A glutamate near the start of a helix sat at the center of this site on the target, a DUF742 domain-containing protein from Nonomuraea. In the starting complex, an antibody Fv surrounded it with hydrogen bonds while also touching the proline beside it, the preceding loop and the nonpolar face of another helix.

Target: MATVRAIGDPPGELGPEQQLILRAAREPISLADLAVELDLPVGVVRVLLGDMRDHGLISVTSPSAGGARSNERILKEVINGLRAL

Starting antibody: VH: DVQLQESGPSLVKPSQTLSLTCSVTGDSVSEGVWSWIRKFPGNRLEYMGYVDYDDRTYYNPSLKSRISITRDTSKNQYYLDLNSVTTEDTATYYCANYLLDYWGQGTLVTVSA VL: DIVLTQSPATLSVTPGNSVSLSCRASQSISIFLHWYQQKSHESPRLLIKYASVLVSGIPSRFRGRGRGTRFRLSINSVETEDFGMYFCQQSLRQPLTFGGGTKLEIK

Predicted complex (target, then binder):
């Protein structure tokens, strides 16, 4: 599961959603936990984060640090192991 | 459930300071970001500014140094002070949270000699 | 400042018919556009957040769409309680700004 982390000081005067996201992501946070904190559907949060990432305000770290972090990768390895049996 | 309620005078003379209080229930002023908005005659809305959980403020440049937003966490209240008012400051004043999904009922302030 | 332009200024409709309200931003605001209803002597009521997310408790006849600079609020089969003012608001950059409003009135 992907994690989100704020990158340095933001340029300009940001609106409320971006400010709240940057506060919540001072430490790495999963997409799911962020969506709960914002009380928004995960799909809407992805759009918000996509726009912020494209403007250099956050970084998104997939599989090694995601919630469950590398759990998706680990799960895939387990599944592949079972199929080889 | 969050509730906000404005209070203060309904009439202020030109050149005086307009001072309003927002009382918050159902949430802690110490942990949020709290806004003031006003609506002029003719339905124009203006975002005035906020005070946050670290006592940082944002003020709309249109208000420059005339505006002050402060808070008192022990009373669970936050405040608007608008200096040197003119008749152009006649408006309905609202308090609201940062995402603007909870609003007070509004208080009409008339600036008149 | 990001300017929001709403059109039309007034929209007359017979209850039961459908309407669509327009909001245009002076620059891209992505999905950071919200819709409010305000009836006489009431505070604004949030209807739609982030262009398209219906707020809990708002009737499903309300629908928002758009991204970037062009947004619309649709009301399918207008009811008598829907008459009043409608405002769009952007939250991408400070100062937060509102459109000039569309008055929805009975025809």
């Amino acid at each position: 599961m992907a994690t989100v982390r704020a990158i340095g000081d933001p340029p300009g005067e940001l609106g409320p959603e971006q400010q709240l996201i940057l506060r919540a992501a001072r430490e790495p946070i999963s997409l799911a936990d962020l969506a709960v904190e914002l009380d928004l559907p995960v799909g809407v949060v992805r759009v918000l984060l996509g726009d912020m990432r494209d403007h250099g305000l956050i970084s998104v770290t997939s599989p090694s640090a995601g919630g469950a972090r590398s759990n998706e990768r680990i799960l895939k390895e387990v599944i592949n192991g079972l199929r080889a049996l | 459930d969050v509730q906000l309620q404005e209070s203060g005078p309904s009439l202020v003379k030109p050149s005086q300071t307009l001072s309003l209080t927002c009382s918050v229930t159902g949430d802690s002023v110490s942990e949020g970001v709290w806004s003031w908005i006003r609506k002029f005659p003719g339905n124009r809305l203006e975002y005035m500014g906020y005070v946050d959980y670290d006592d940082r403020t944002y003020y709309n440049p249109s208000l420059k140094s005339r505006i002050s937003i402060t808070r008192d966490t022990s009373k669970n209240q936050y405040y608007l002070d608008l200096n040197s008012v003119t008749t152009e400051d006649t408006a309905t004043y609202y308090c609201a949270n940062y995402l603007l999904d909870y609003w007070g009922q509004g208080t009409l302030v008339t600036v008149s000699a | 400042d990001i300017v929001l332009t709403q059109s039309p200024a007034t929209l007359s409709v017979t209850p039961g018919n459908s309407v669509s309200l327009s909001c245009r931003a002076s620059q891209s605001i992505s999905i950071f556009l919200h819709w409010y209803q305000q009836k006489s002597h009431e505070s604004p009521r949030l209807l739609i957040k982030y262009a398209s997310v219906l707020v809990s408790g708002i009737p499903s006849r309300f629908r928002g769409r758009g991204r970037g600079t062009r947004f619309r609020l649709s009301i399918n089969s207008v009811e008598t309680e829907d008459f009043g003012m409608y405002f769009c608001q952007q939250s991408l950059r400070q100062p937060l700004t509102f459109g000039g409003g569309t008055k929805l009135e009975i025809k």

All structures here were modeled, and every statement about binding is a prediction drawn from those models, not a measurement. Numbering runs sequentially along each chain rather than following an antibody scheme. Antibody residues are marked heavy-chain or light-chain, while unmarked ones, such as that central Glu17, belong to the target.

## Round 1: Heavy-chain Y53Q, light-chain Q94Y

Heavy-chain Tyr53 lay against the target's Arg23 and hydrogen-bonded to it, while light-chain Gln94 touched Glu13 and shared a backbone hydrogen bond with it. With both swapped, predicted affinity was higher, and this became the best design so far.

Heavy-chain Gln53 had no steady contact, but light-chain Tyr94 kept the backbone bond and spread across Leu14, Gly15 and Pro16. A ring covering this loop plausibly helped, although the round did not separate the swaps.

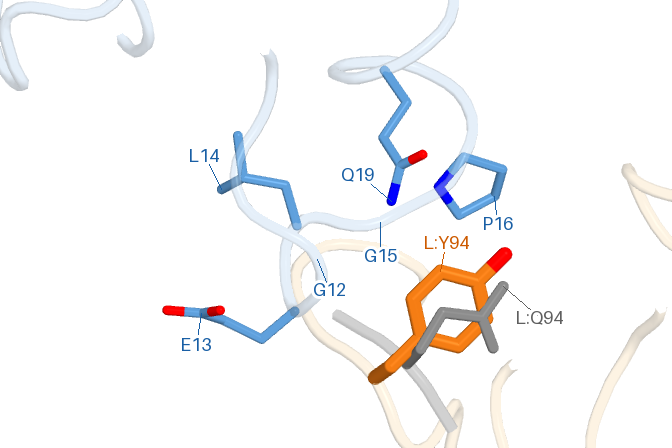
Light-chain Q94Y, with the old side chain gray, the new one orange, and target residues Gly12 through Pro16 and Gln19 blue. In every panel, a dashed line is a polar contact in that particular model; the discussion ignores those that don't recur across predictions.

## Round 2: Light-chain S91L

Light-chain Ser91 touched Pro16 and hydrogen-bonded to Glu17. The leucine version came out far behind in the prediction. It still met Pro16 but lost the hydrogen bond, probably leaving nonpolar bulk where the carboxylate needed a partner.

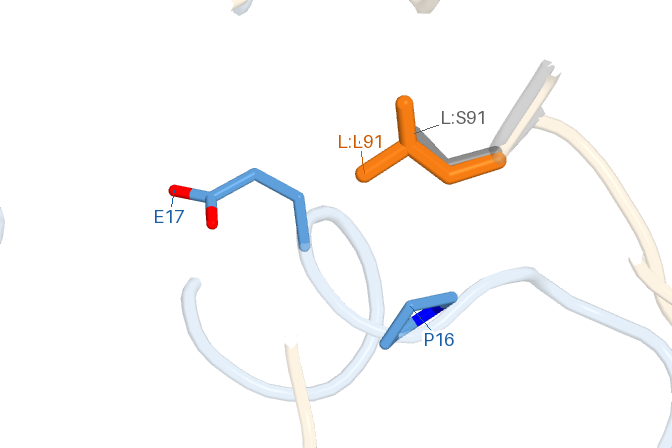
Light-chain S91L beside target Pro16 and Glu17.

## Round 3: Light-chain Y50K and S91T

Both original residues hydrogen-bonded to Glu17, with light-chain Tyr50 also touching Leu40 and light-chain Ser91 touching Pro16. Together the swaps were predicted to destabilize the complex.

The lysine formed a salt bridge with Glu17 and lay along Leu40, Val44 and Leu48, and the threonine kept its hydrogen bond. These contacts did not explain the loss. Burying a charge or crowding in a methyl group may have been costly.

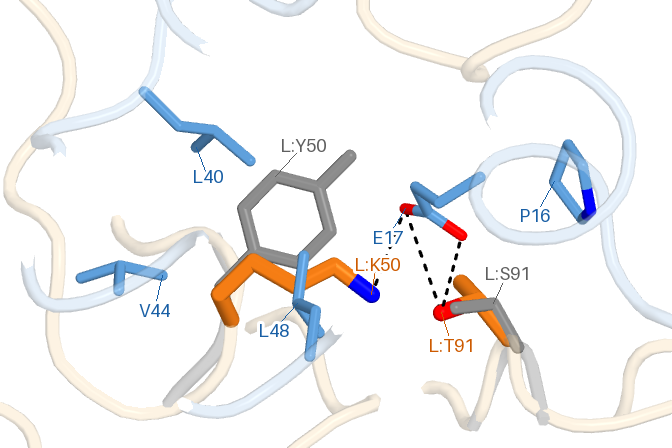
Light-chain Y50K and S91T among target Pro16, Glu17, Leu40, Val44 and Leu48.

## Round 4: Heavy-chain Y98F

Heavy-chain Tyr98 rested on Pro16 and Leu20. Removing its hydroxyl left predicted affinity about the same, and the swap was not kept. Phenylalanine held those contacts and added Gln19, suggesting that the hydroxyl contributed little.

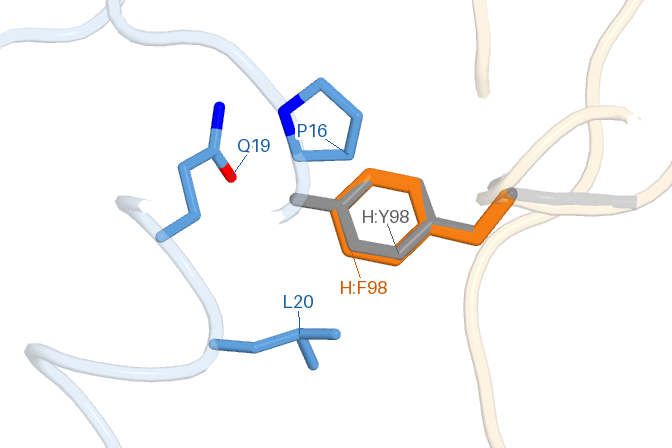
Heavy-chain Y98F near target Pro16, Gln19 and Leu20, with the old binder overlaid on the new pose.

## Round 5: Light-chain F32E

Light-chain Phe32 lay against Glu17, Gln18 and Leu48. With glutamate there, the antibody was expected to be a weaker binder. Only the Leu48 contact survived, and light-chain Leu92 lost its backbone hydrogen bond to Gln18. A negative charge probably fitted poorly between a leucine and another carboxylate.

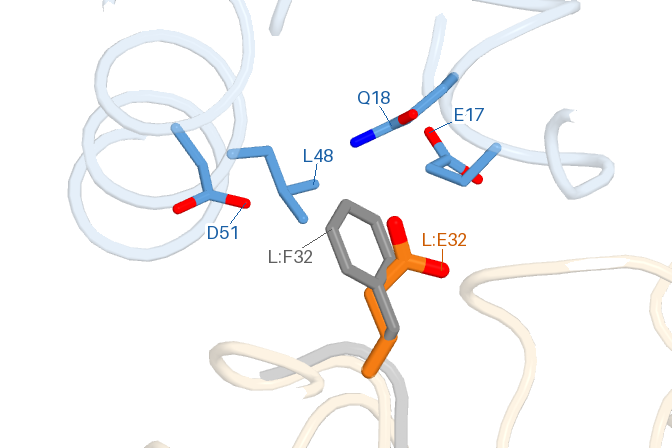
Light-chain F32E with target Glu17, Gln18, Leu48 and Asp51.

## Round 6: Light-chain K49Q

Light-chain Lys49, in the framework, only grazed Asp39 and Leu40. Glutamine came out about level in the prediction, so lysine stayed. The new side chain made no lasting contact, as might be expected at the rim of an interface.

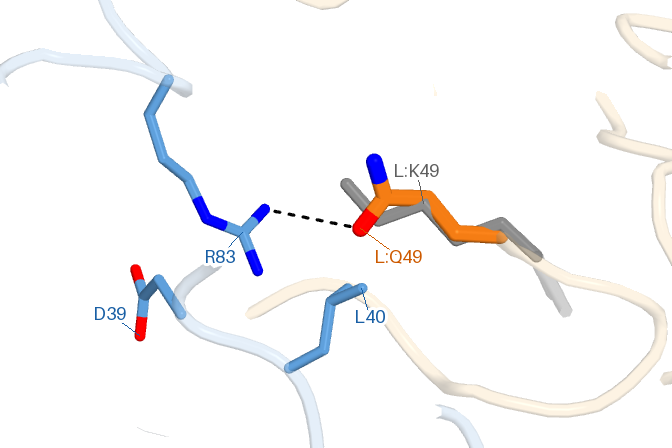
Light-chain K49Q with target Asp39, Leu40 and Arg83.

## Round 7: Light-chain S30N and I31T

Light-chain Ser30 touched Asp51, and light-chain Ile31 sat against Val47 and Leu48. Predicted affinity was lower after the paired swap. The asparagine merely brushed Val47 and Asp51, and the threonine hardly reached Val47. Looser packing on this helix was a likely cause, though neither swap was tested alone.

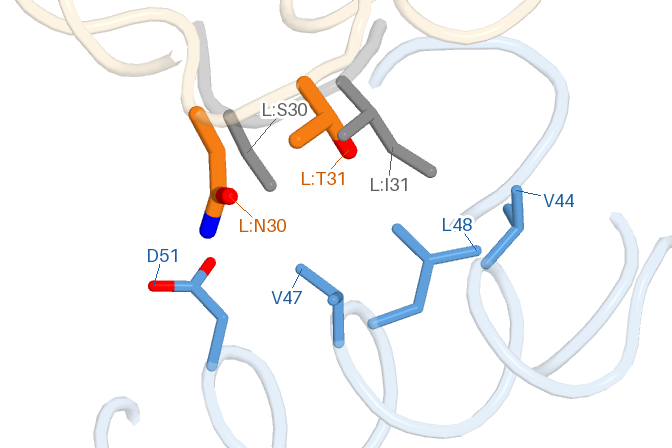
Light-chain S30N and I31T along target Val44, Val47, Leu48 and Asp51.

## Round 8: Light-chain F32L

Light-chain Phe32, still touching Glu17, Gln18 and Leu48, was this time swapped for leucine. The change was predicted to stabilize the complex and was carried forward.

Leucine retained Glu17 and Leu48, and neighboring light-chain Ile31 now reached Val44. Read alongside the glutamate result, this suggested a position suited to nonpolar side chains, where a smaller one let the antibody loop settle against the helix.

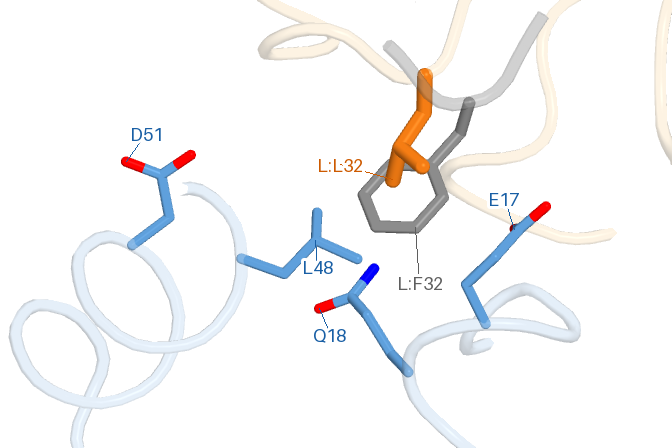
Light-chain F32L with target Glu17, Gln18, Leu48 and Asp51.

## Round 9: Light-chain Y50L

Light-chain Tyr50 hydrogen-bonded to Glu17 and leaned on that residue, Leu40 and Val44. Leucine came out ahead in the prediction and joined the best design so far.

It gave up the hydrogen bond but kept the packing. Elsewhere, heavy-chain Leu99 gained contact with Leu20, light-chain Ser30 with Asp51, and light-chain Leu32 with Gln18. A compact nonpolar fit apparently mattered more here than another polar partner for Glu17.

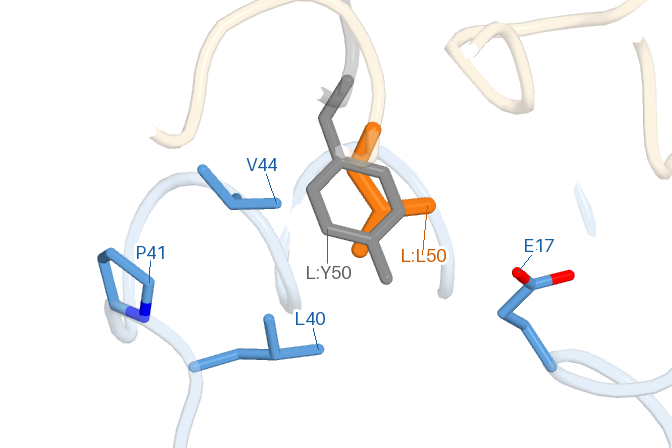
Light-chain Y50L among target Glu17, Leu40, Pro41 and Val44.

## Round 10: Light-chain S91Y

Light-chain Ser91 still touched Pro16 and donated its hydrogen bond to Glu17. Tyrosine lowered predicted affinity. Its ring met both residues without replacing the bond, and light-chain His34 lost its own bond to Glu17. The hydroxyl was probably carried too far out to do serine's job.

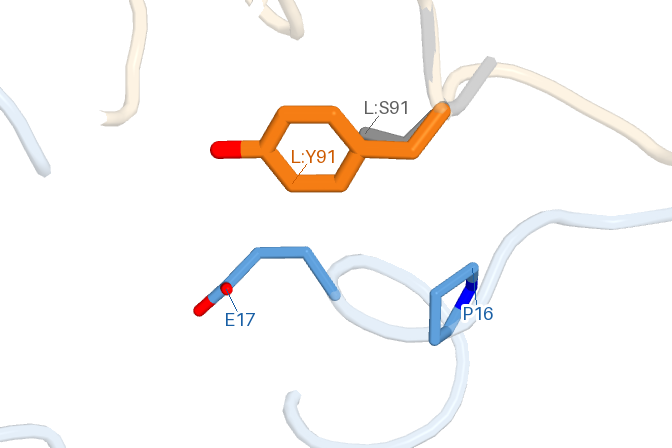
Light-chain S91Y beside target Pro16 and Glu17, with the old binder overlaid on the new pose.

## Round 11: Light-chain V53I and Y94Q

Light-chain Val53 contacted Pro41 and Val44, while light-chain Tyr94 covered Glu13 through Pro16. The doubly swapped design was expected to be a weaker binder.

Isoleucine made the same contacts as valine, whereas glutamine held only Glu13, with the backbone bond intact. Several contacts elsewhere also disappeared. Uncovering the loop was the likelier cause, in agreement with round 1, but again the swap was not isolated.

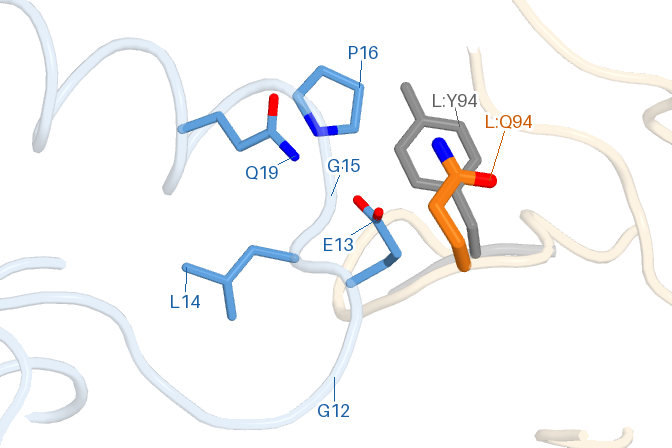
Light-chain Y94Q along target Gly12 through Pro16 and Gln19.

## Round 12: Light-chain H34N

Light-chain His34 hydrogen-bonded to Glu17. Predicted affinity hardly moved with asparagine, and histidine was retained. The shorter side chain only skimmed Glu17, while light-chain Val53 picked up Leu40. The bond was either worth little or offset by the new packing.

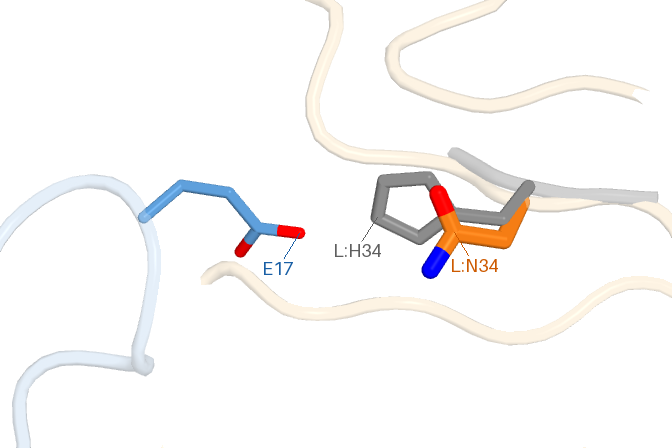
Light-chain H34N beside target Glu17.

## Round 13: Light-chain R93H

Light-chain Arg93 made glancing contact with Glu13, Leu14 and Gly15. The histidine version was expected to bind about as well and was not adopted. It settled against Glu13, a contact that seemed to add little.

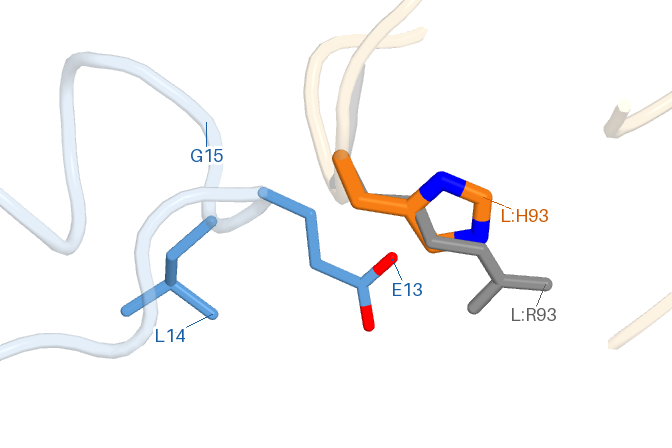
Light-chain R93H near target Glu13, Leu14 and Gly15.

## Round 14: Heavy-chain L99M

Heavy-chain Leu99 nestled against Pro16, Glu17 and Leu20. Methionine roughly tied with it in the prediction, so leucine remained. The contacts were the same, suggesting that either nonpolar side chain could fill the space.

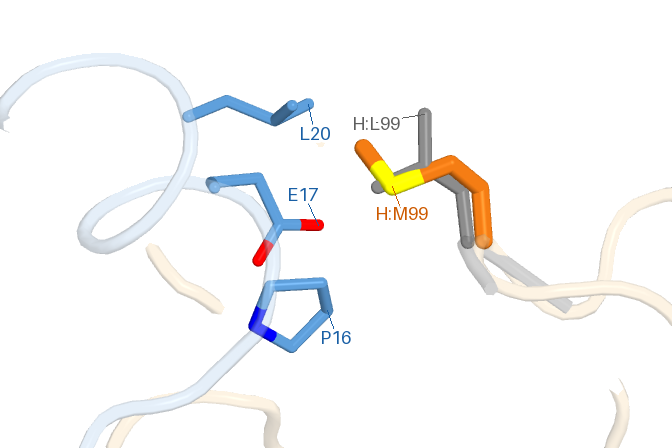
Heavy-chain L99M against target Pro16, Glu17 and Leu20.

## Round 15: Light-chain S91F

Phenylalanine replaced light-chain Ser91, the neighbor of Pro16 and hydrogen-bond partner of Glu17. Predicted affinity was far lower.

The ring touched both but offered no hydrogen bond. Heavy-chain Leu99 also lost Glu17, and light-chain Leu92 lost its bond to Gln18. As with leucine and tyrosine, bulk had probably displaced a well-positioned hydroxyl.

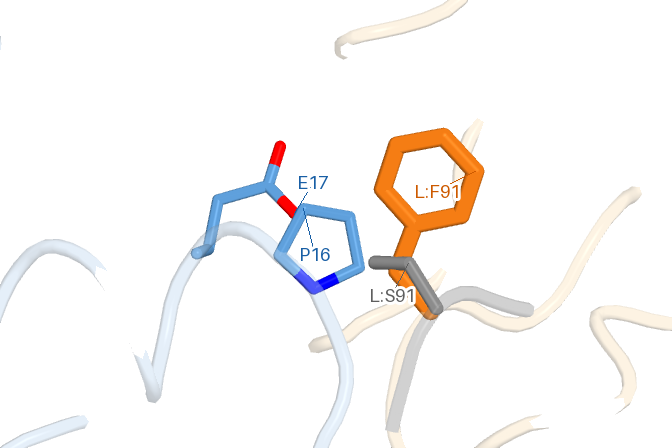
Light-chain S91F beside target Pro16 and Glu17, with the old binder overlaid on the new pose.

## Round 16: Light-chain L92G

Light-chain Leu92 used its backbone to hydrogen-bond with Gly15 and Gln18. Removing the side chain left predicted stability essentially unchanged, and the swap was set aside. Glycine preserved both bonds, which probably explained the tolerance.

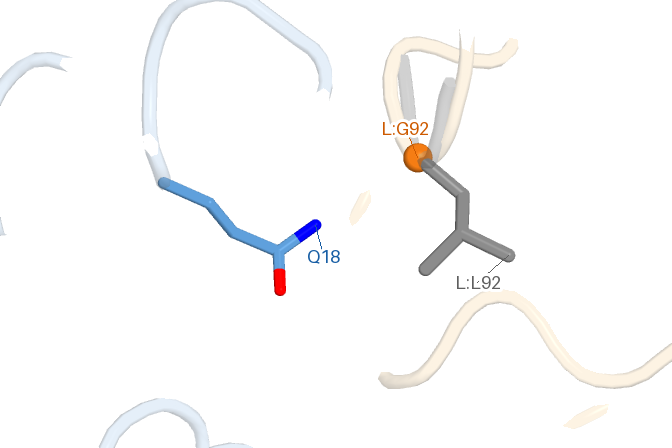
Light-chain L92G beside target Gln18.

## Round 17: Heavy-chain Y50F, light-chain L50I

Heavy-chain Tyr50 scarcely reached Gly12, while light-chain Leu50 contacted Glu17, Leu40 and Val44. The pair of swaps came out about even in the prediction and was not kept. The phenylalanine had no steady partner, and the isoleucine traded Glu17 for Leu48, apparently covering the nonpolar patch comparably.

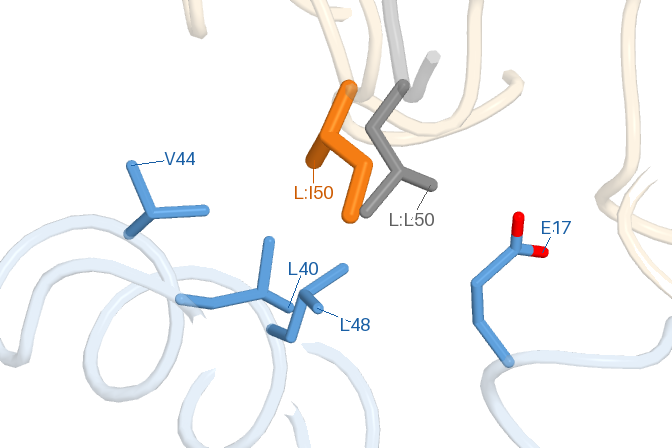
Light-chain L50I among target Glu17, Leu40, Val44 and Leu48.

## What the predictions favored

The best design overall emerged from round 9, carrying heavy-chain Y53Q and light-chain F32L, Y50L and Q94Y. Its predicted affinity was far higher than that of the starting antibody, and its interface was modeled with confidence.

Final antibody: VH: DVQLQESGPSLVKPSQTLSLTCSVTGDSVSEGVWSWIRKFPGNRLEYMGYVDQDDRTYYNPSLKSRISITRDTSKNQYYLDLNSVTTEDTATYYCANYLLDYWGQGTLVTVSA VL: DIVLTQSPATLSVTPGNSVSLSCRASQSISILLHWYQQKSHESPRLLIKLASVLVSGIPSRFRGRGRGTRFRLSINSVETEDFGMYFCQQSLRYPLTFGGGTKLEIK

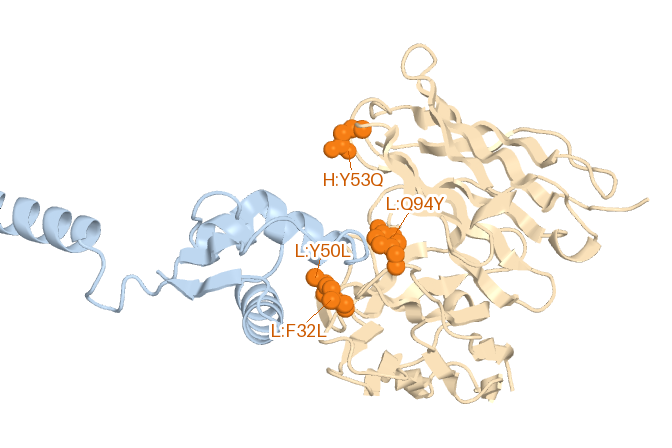
The final complex, with the target pale blue, the binder pale orange, and side chains that differ from the start as orange spheres.

At the center, the predictions favored a small hydrogen-bond donor for Glu17, supplied by light-chain Ser91. Around it they favored medium-sized nonpolar side chains, with light-chain Ile31, Leu32 and Leu50 covering Leu40, Val44, Val47 and Leu48. Heavy-chain Tyr98 and Leu99 covered Pro16 and Leu20, and each tolerated a similar replacement. Along the target loop, light-chain positions 92 and 94 supplied backbone hydrogen bonds, and an aromatic ring at 94 appeared useful, though only paired swaps supported this.

The predictions argued most strongly against bulk at light-chain 91, and also against a negative charge at light-chain 32. Less certainly, they disfavored a polar residue at light-chain 31 or lysine at light-chain 50, both of which faced the target's nonpolar patch.